# Minibinder design review: a DUF7064 domain-containing protein from Solirubrobacterales

Target sequence: MNAATPDGSVSLHAWESSALGARHRLGYVNRGGEIAVITDLRVESSLDDALVHRSLTATILDETGRETVFTAAYRAGVALPFSGLLLYENAMDATIDGAPAIAHVEHGWPQPYVEQLRR

Starting design: MEEEFEELFEDYDDDMKEVLKEILSELNELFKKPISDEQKEKLLFLKDHLKRVLFAVSILKNNDPEYKPIFNIQDEAVVKFFKKEIKRLK

Computed backbone of the complex, before any changes:
Amino acid sequence: MNAATPDGSVSLHAWESSALGARHRLGYVNRGGEIAVITDLRVESSLDDALVHRSLTATILDETGRETVFTAAYRAGVALPFSGLLLYENAMDATIDGAPAIAHVEHGWPQPYVEQLRR
Amino acid sequence: MEEEFEELFEDYDDDMKEVLKEILSELNELFKKPISDEQKEKLLFLKDHLKRVLFAVSILKNNDPEYKPIFNIQDEAVVKFFKKEIKRLK
């Protein structure tokens, strides 16, 4: 997840991977130039039949103890092959704590998994 | 020098390239130190994350001009984030 308010007063970047039997979370919430590292990330999403995120809600906890709520709805996107994955690079209509935001969300699926679901 | 990062850095101006090269150099130096397996795993994910962030920015620069305003804000924030995380691993 990569998002900002249009004036740049709030921006965030959040990454989660479930590789190798463990969840890894990296990222930050930036408020007025103050970087707060993410300590917890909960994502709930709605997927379509092509495994595209049609909507998502992320609850983001940072090292200052603040909670930030990110919401996003699909607007447009592309699918790109990358290193055995199918990467969706999606432009999303979003909010950060209810304020309008511009967002881009990347997510990847193993190519054989996506092909299997089509049949 | 890692060629994948060199290609990704070409999308940035000279000042930002130098900052990003310095960040990559500091990450690589941390791999040379005796670190725990847990710290090594975090470092590997942090380095992979730098590559993915730069790749995502490259895509945005080339394909979606509506994201230009986010661009400069996120570049500065990304640099601050990596510097902060590197300090924690030292």

Every structure and every judgment of binding below came from computation rather than experiment.

## Y67Q + K80V + F81N

Against the starting design, the first reference, Y67Q + K80V + F81N was predicted to be far worse. All three positions lay on binder helix 4. Y67 had rested against the target's A91 and I102, K80 had hydrogen-bonded to its G33 backbone, and F81 had covered its L26, G27, Y28, I35 and V37. Trading two rings for polar amides plausibly cost nonpolar contact, but the variant could not be placed reliably on the target.

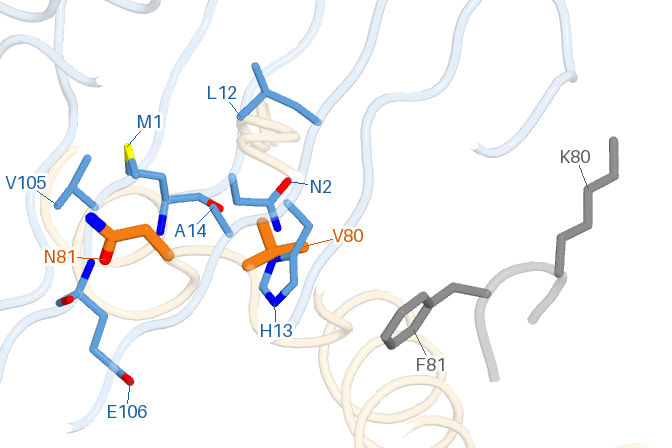
F81N and K80V, with the variant overlaid on the earlier pose near target N2, L12, H13 and E106; old side chains are gray, new ones orange and target residues blue. Each close-up shows one of several predicted models, with close polar atoms joined by dashes; a bond that most other predictions lack is treated as absent in the text.

## I70V + F81D

The predicted outcome of I70V + F81D was a greatly destabilized complex. Valine shortened a side chain that had met the target's A4 and I102, while aspartate brought a charge to the largely nonpolar site of binder F81. Burying that charge would be costly, though no dependable pose emerged to confirm it.

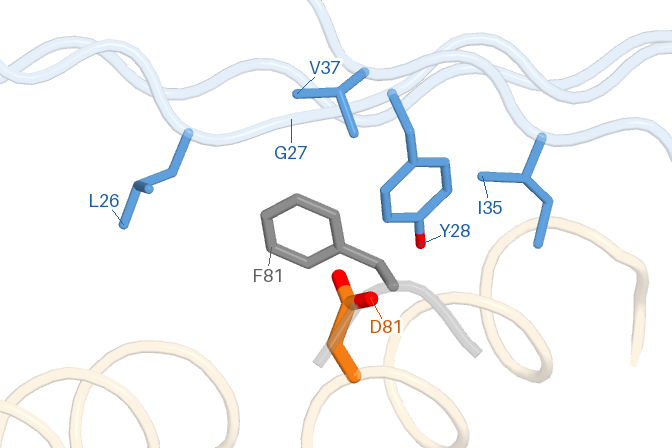
F81D beside target L26, G27, Y28, I35 and V37.

## F45A + I59L + K84A

F45A + I59L + K84A was predicted to weaken binding. On binder helix 3, F45 had lain against the target's H24 and L26, and I59 against its E89. On helix 4, K84 had made a hydrogen bond to the target's I35 backbone and a salt bridge with its E63. The alanines probably gave up more than the conservative leucine did, but the pose was uncertain.

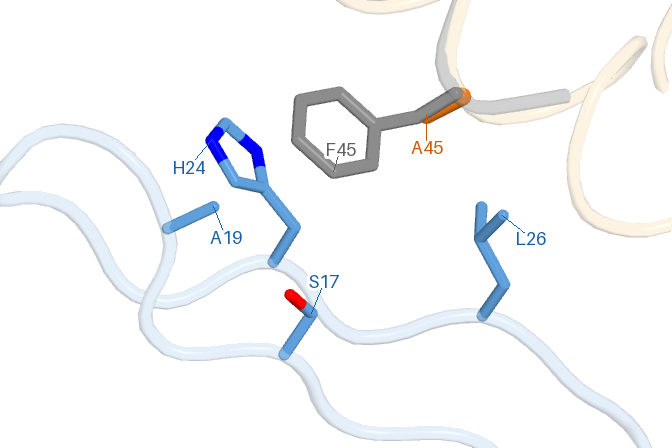
F45A, with the variant overlaid on the earlier pose, near target S17, A19, H24 and L26.

## F55L + K84L + R88D

With F55L + K84L + R88D, the modelled interaction was undermined. Binder F55 had only grazed the target's L87, E89 and E106, whereas K84 and R88 had both paired with its E63. Removing both positive charges and adding an acid may have turned attraction into repulsion, although the binding mode was unresolved.

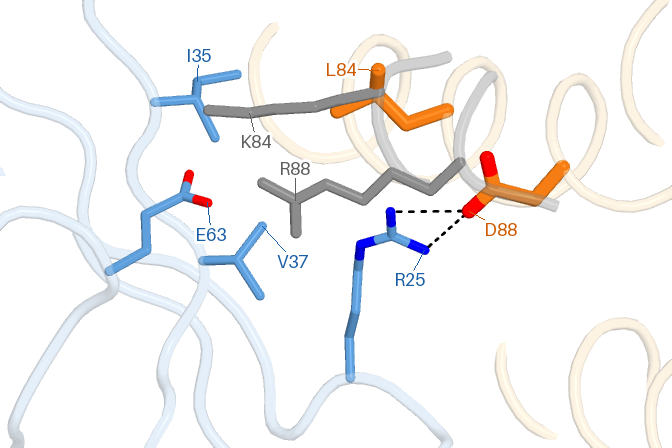
K84L and R88D near target R25, I35, V37 and E63.

## E85D + R88E

E85D + R88E came out worse than the reference in the prediction. Aspartate shortened a side chain that had leaned on the target's V37, and glutamate reversed the charge facing its E63. No reliable pose was found, but a second setback with an acid at binder position 88 suggested that negative charge suited it poorly.

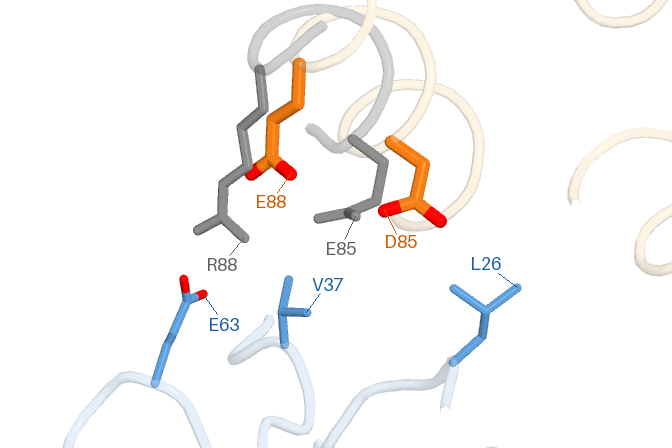
E85D and R88E near target L26, V37 and E63.

## R52Q + V78A + F81L

R52Q + V78A + F81L sharply destabilized the predicted complex. Binder R52 had lain along the target's W15, and V78 against its Y28. Leucine kept position 81 hydrophobic but lacked a broad, flat ring. All three side chains shrank and the pose was uncertain, so the loss could not be assigned to any one.

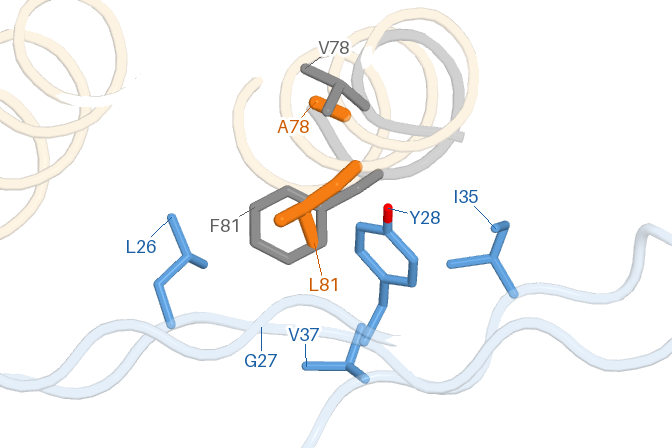
F81L and V78A beside target L26, G27, Y28, I35 and V37.

## K42M + H49F

K42M + H49F was predicted to strengthen binding, and the variant became the reference. Binder H49 had hydrogen-bonded to the target's H13 and touched its W15 and L26. F49 gave up the bond, kept all those neighbors and also reached G27, suggesting that a nonpolar ring suited this patch. M42 brushed the target's L26, where lysine had made no lasting contact.

Elsewhere, binder D48 and F55 gained contact with the target's W15 and E89 respectively, while R52 left W15 and R88 lost its salt bridge.

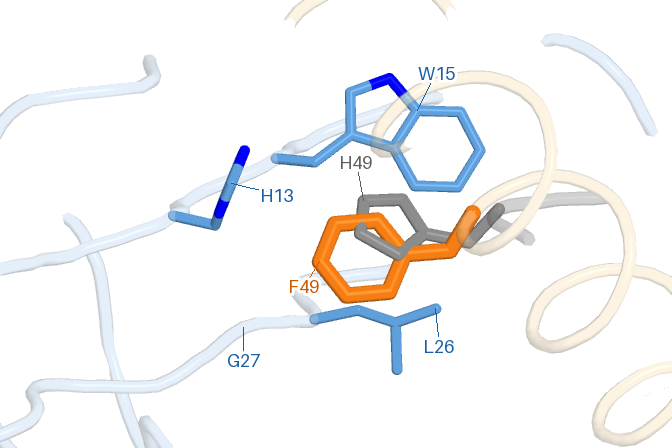
H49F among target H13, W15, L26 and G27.

## F49L + F81I

With F49L + F81I, the predicted interaction was severely undermined. Binder F49 had faced the target's H13, W15, L26 and G27, and F81 the adjoining stretch from G27 and Y28 to I35 and V37. Both replacements were hydrophobic, so ring size or shape probably mattered, though there was no trustworthy pose to inspect.

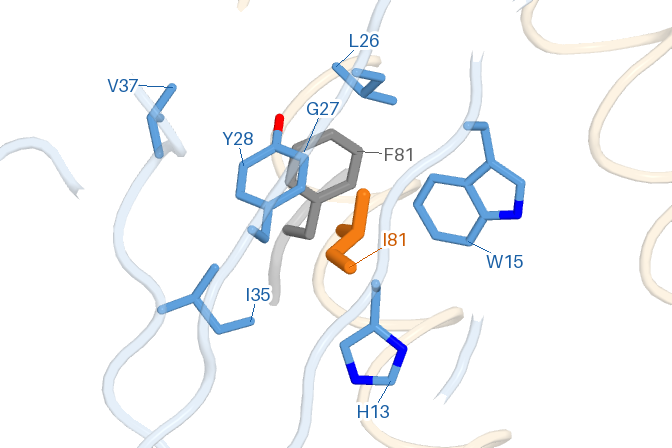
F81I near target H13, W15, L26, G27, Y28, I35 and V37.

## L60N + F81W

Relative to the reference, L60N + F81W was predicted to be far worse. Asparagine made polar a side chain that had rested on the target's H104. Tryptophan kept binder position 81 aromatic but may have been too bulky for the space by the target's G27 and Y28. With the pose unresolved, either change could have been responsible.

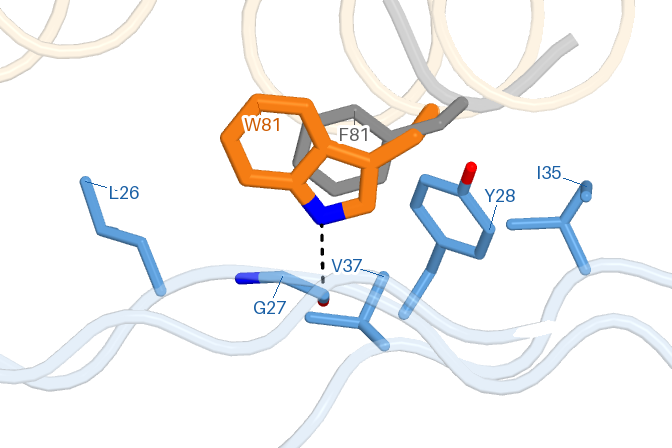
F81W beside target L26, G27, Y28, I35 and V37.

## I59V + D64P

The computed outcome of I59V + D64P was a less stable complex. Binder V59 kept isoleucine's contact with the target's E89 and added its L80, while M42 settled against its L26. In the binder's loop, proline removed the salt bridge from D64 to the target's R75. It also restricts the backbone, which may have mattered as much as the lost charge.

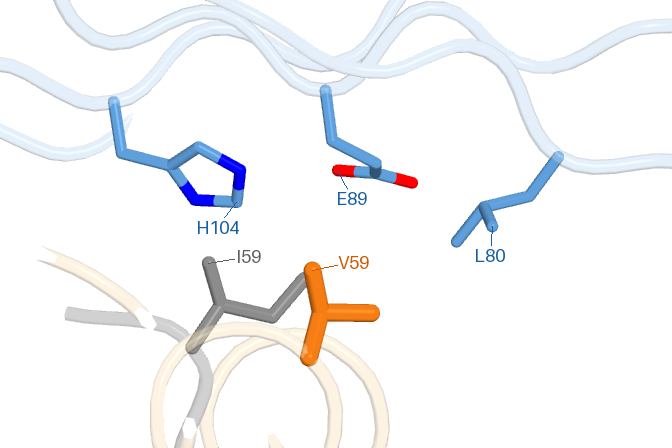
I59V near target L80, E89 and H104.

## Y67L + I70L + A77P

Y67L + I70L + A77P was predicted to strengthen binding, and all three changes entered the reference. Binder position 67 moved from the target's I102 to its A91 and H104. I70 had touched the target's A4 and P6, whereas L70 spread across N2, A3, A4, I102 and A103. P77 kept alanine's contacts with the target's Y28 and N30.

Binder I73 also picked up the target's A4 and P6, and R52 returned to W15, although F55 left E89. The leucines plausibly seated helix 4 more closely on these strands, but no change was tested alone.

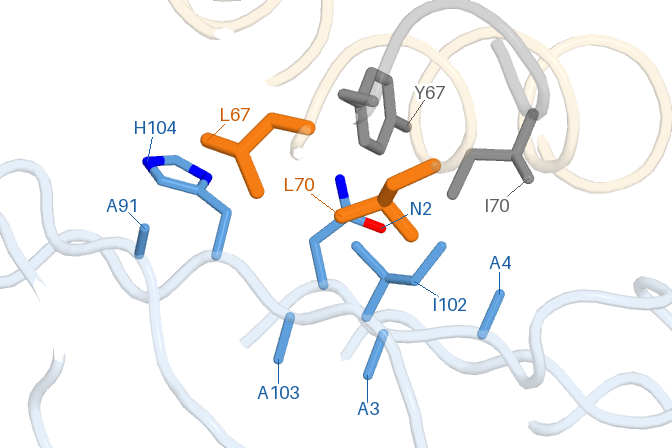
I70L and Y67L, with the old binder overlaid on the new pose, near target N2, A3, A4, A91, I102 and H104.

## F71W + V78S

With F71W + V78S, the modelled interaction was weakened. Binder W71 only skimmed the target's N2 and H104, as phenylalanine had. The small, polar S78 kept little of valine's contact with the target's Y28, the more visible explanation. Binder L46 and Q74 also lost touch with the target's L26 and H13 respectively.

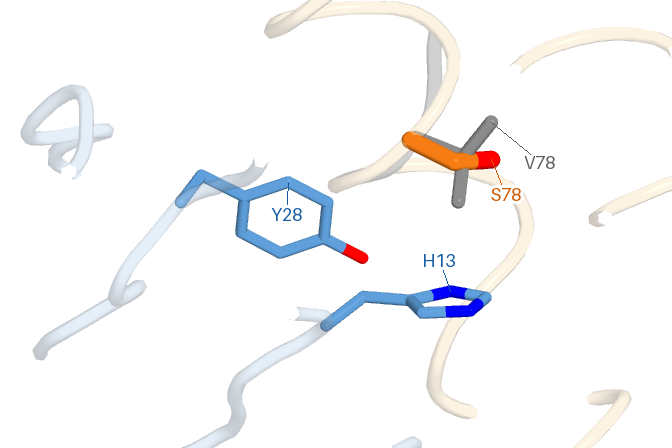
V78S near target H13 and Y28.

## E41Y + D48L + N72K

E41Y + D48L + N72K was predicted to be about equivalent to the reference, which was kept. Binder Y41 exchanged glutamate's hydrogen bond to the target's H24 for contact with its L20, which F45 now reached too. L48 met the target's W15 as aspartate had, and position 72 stayed clear of the interface. Gains and losses may have cancelled.

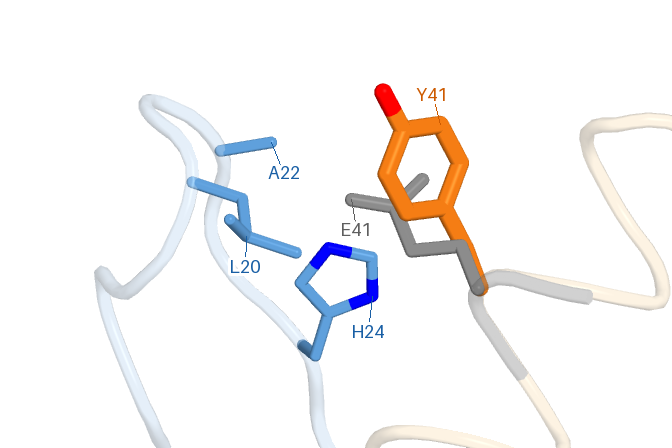
E41Y near target L20, A22 and H24.

## D48E + F49I + Q74F

The predicted outcome of D48E + F49I + Q74F was a far less stable complex. Binder E48 lost the target's W15, and I49 kept W15 and L26 but lost H13, as did V53. Q74 had hydrogen-bonded to the target's N2, S11 and Y28 and to the backbone of A3 and L12. F74 filled that site without bonding, plausibly leaving polar groups covered and unpaired. New contacts from binder V53 and F81 to the target's W15 did not compensate.

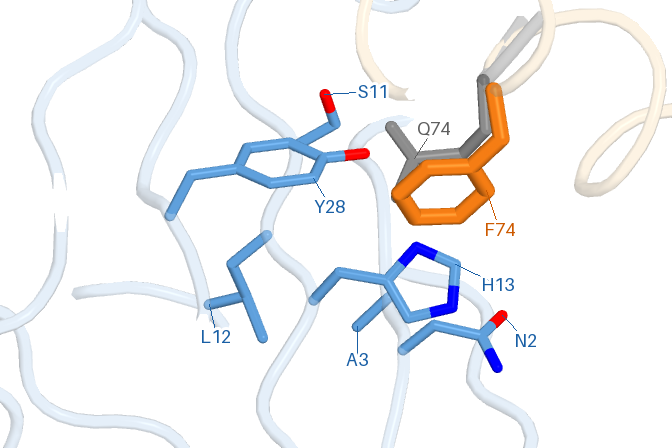
Q74F among target N2, A3, S11, L12, H13 and Y28.

## M42L + L67I + L70E

M42L + L67I + L70E was predicted to weaken binding greatly. Binder L42 lost methionine's light touch on the target's L26, and I67 lost H104 and only grazed A91. E70 traded leucine's broad footprint for a glancing contact with the target's I102, probably because a carboxylate suited that mostly nonpolar surface poorly. Nearby, binder I73 lost the target's P6 and G8, and Q74 its bond to N2.

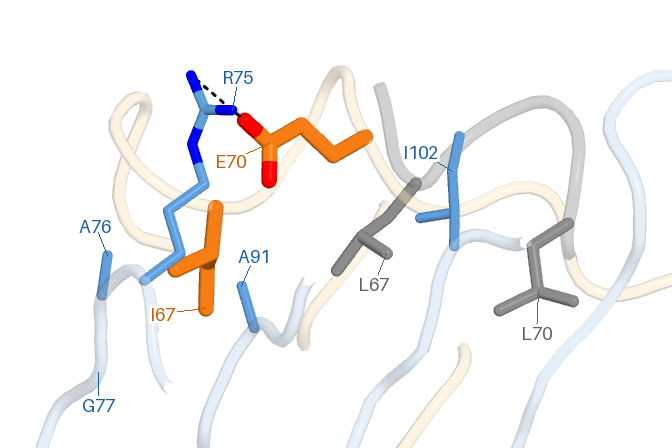
L70E and L67I, with the old binder overlaid on the new pose, near target R75, A76, G77, A91 and I102.

## F45L + R52D + F81Y

With F45L + R52D + F81Y, the predicted interaction was reinforced, and the variant became the reference. Binder Y81 kept phenylalanine's contacts and added a hydrogen bond to the target's G27 backbone. L45 retained the target's W15 and H24, exchanging S17 and L26 for L20. D52 hydrogen-bonded to the W15 that arginine had leaned on, despite lying near the target's like-charged E106.

Binder R88 also regained its salt bridge with the target's E63, while V53 and Q74 left H13. The new bonds plausibly helped, though the three changes were not separated.

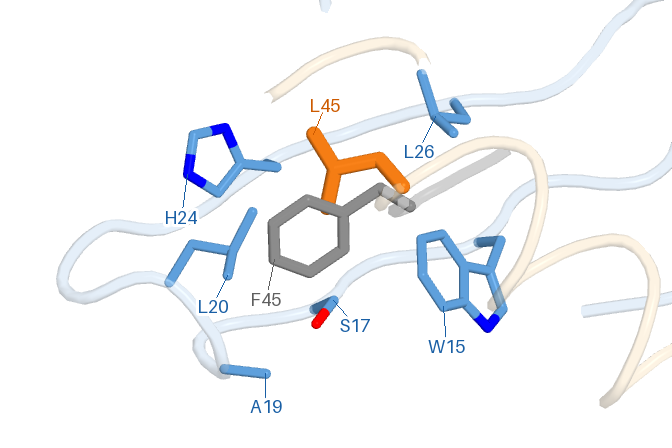
F45L among target W15, S17, A19, L20, H24 and L26.

## V53I + D64L + Q74S

V53I + D64L + Q74S came out about level with the reference in the prediction and was not carried forward. Binder I53 met the target's H13 more fully than valine had, and L64 reached its A76 and G77, where aspartate had by then made no lasting contact. Of glutamine's hydrogen bonds, S74 kept only the one to the target's N2. The added nonpolar contact may have offset that loss.

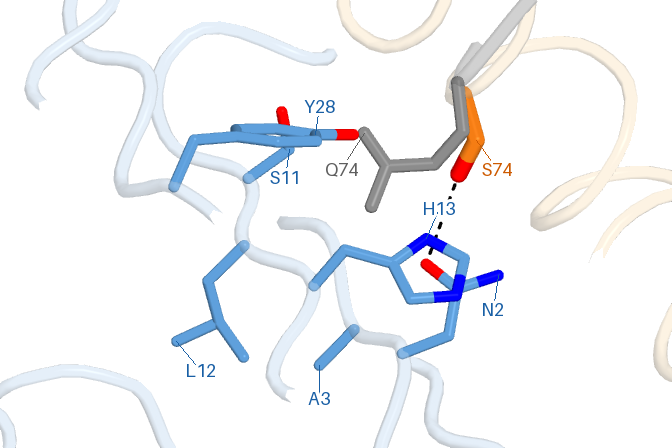
Q74S near target N2, A3, S11, L12, H13 and Y28.

## D13F + D64L + K80L

D13F + D64L + K80L strongly destabilized the predicted complex, leaving no reliable pose. Neither binder aspartate had held a lasting target contact, and D64L had just been tolerated in other company. K80 had bonded to the target's G33 backbone and leaned on its I35, and leucine could not make that bond. That loss was one suspect, and an effect of F13 on the binder's own fold was another.

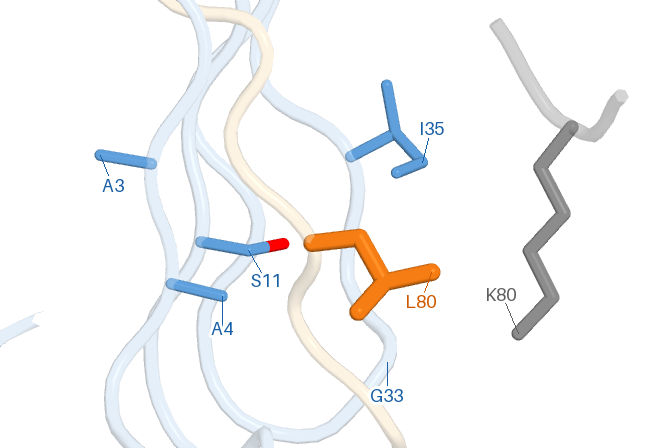
K80L, with the variant overlaid on the earlier pose, near target A3, A4, S11, G33 and I35.

## The final design

The best design was the F45L + R52D + F81Y variant, which also carried K42M + H49F and Y67L + I70L + A77P. It was predicted to bind far better than the starting design, and its interface was modelled with confidence.

Final sequence: MEEEFEELFEDYDDDMKEVLKEILSELNELFKKPISDEQKEMLLLLKDFLKDVLFAVSILKNNDPELKPLFNIQDEPVVKYFKKEIKRLK

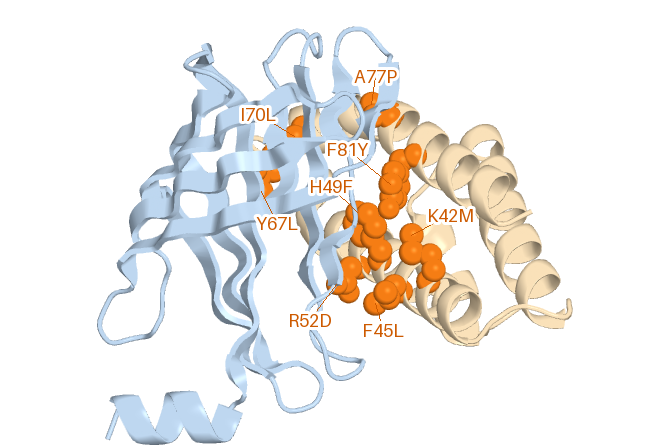
The whole final complex, with the target pale blue, the binder pale orange and side chains that differ from the start as orange spheres.

## What the target wants

The predictions favored two helices laid across the target's strands, with nonpolar contacts supported by well-placed hydrogen bonds. Every variant combined changes, so each preference is an inference.

On binder helix 3, they favored phenylalanine at 49, over the target's H13, W15, L26 and G27; variants with leucine or isoleucine there fared far worse. Leucine served at 45, and aspartate at 52 offered a hydrogen bond to the target's W15.

On binder helix 4, they favored tyrosine or phenylalanine at 81, with tyrosine able to bond to the target's G27 backbone. Every variant with a polar nonaromatic, aliphatic or larger residue there fared far worse. Leucines suited 67 and 70, by the target's A91, I102, H104 and N-terminal strand, and valine suited 78, against its Y28. Position 74 appeared to need a polar side chain, with glutamine bonding most widely and serine tolerated.

Toward the end of that helix, the predictions favored lysine at 80 and 84, bonding to the target's G33 and I35 backbone, and positive charge at 84 and 88, facing its E63. They argued against acids at binder positions 70, 81 and 88, phenylalanine at 74, proline at 64, and replacing either lysine with a nonpolar residue.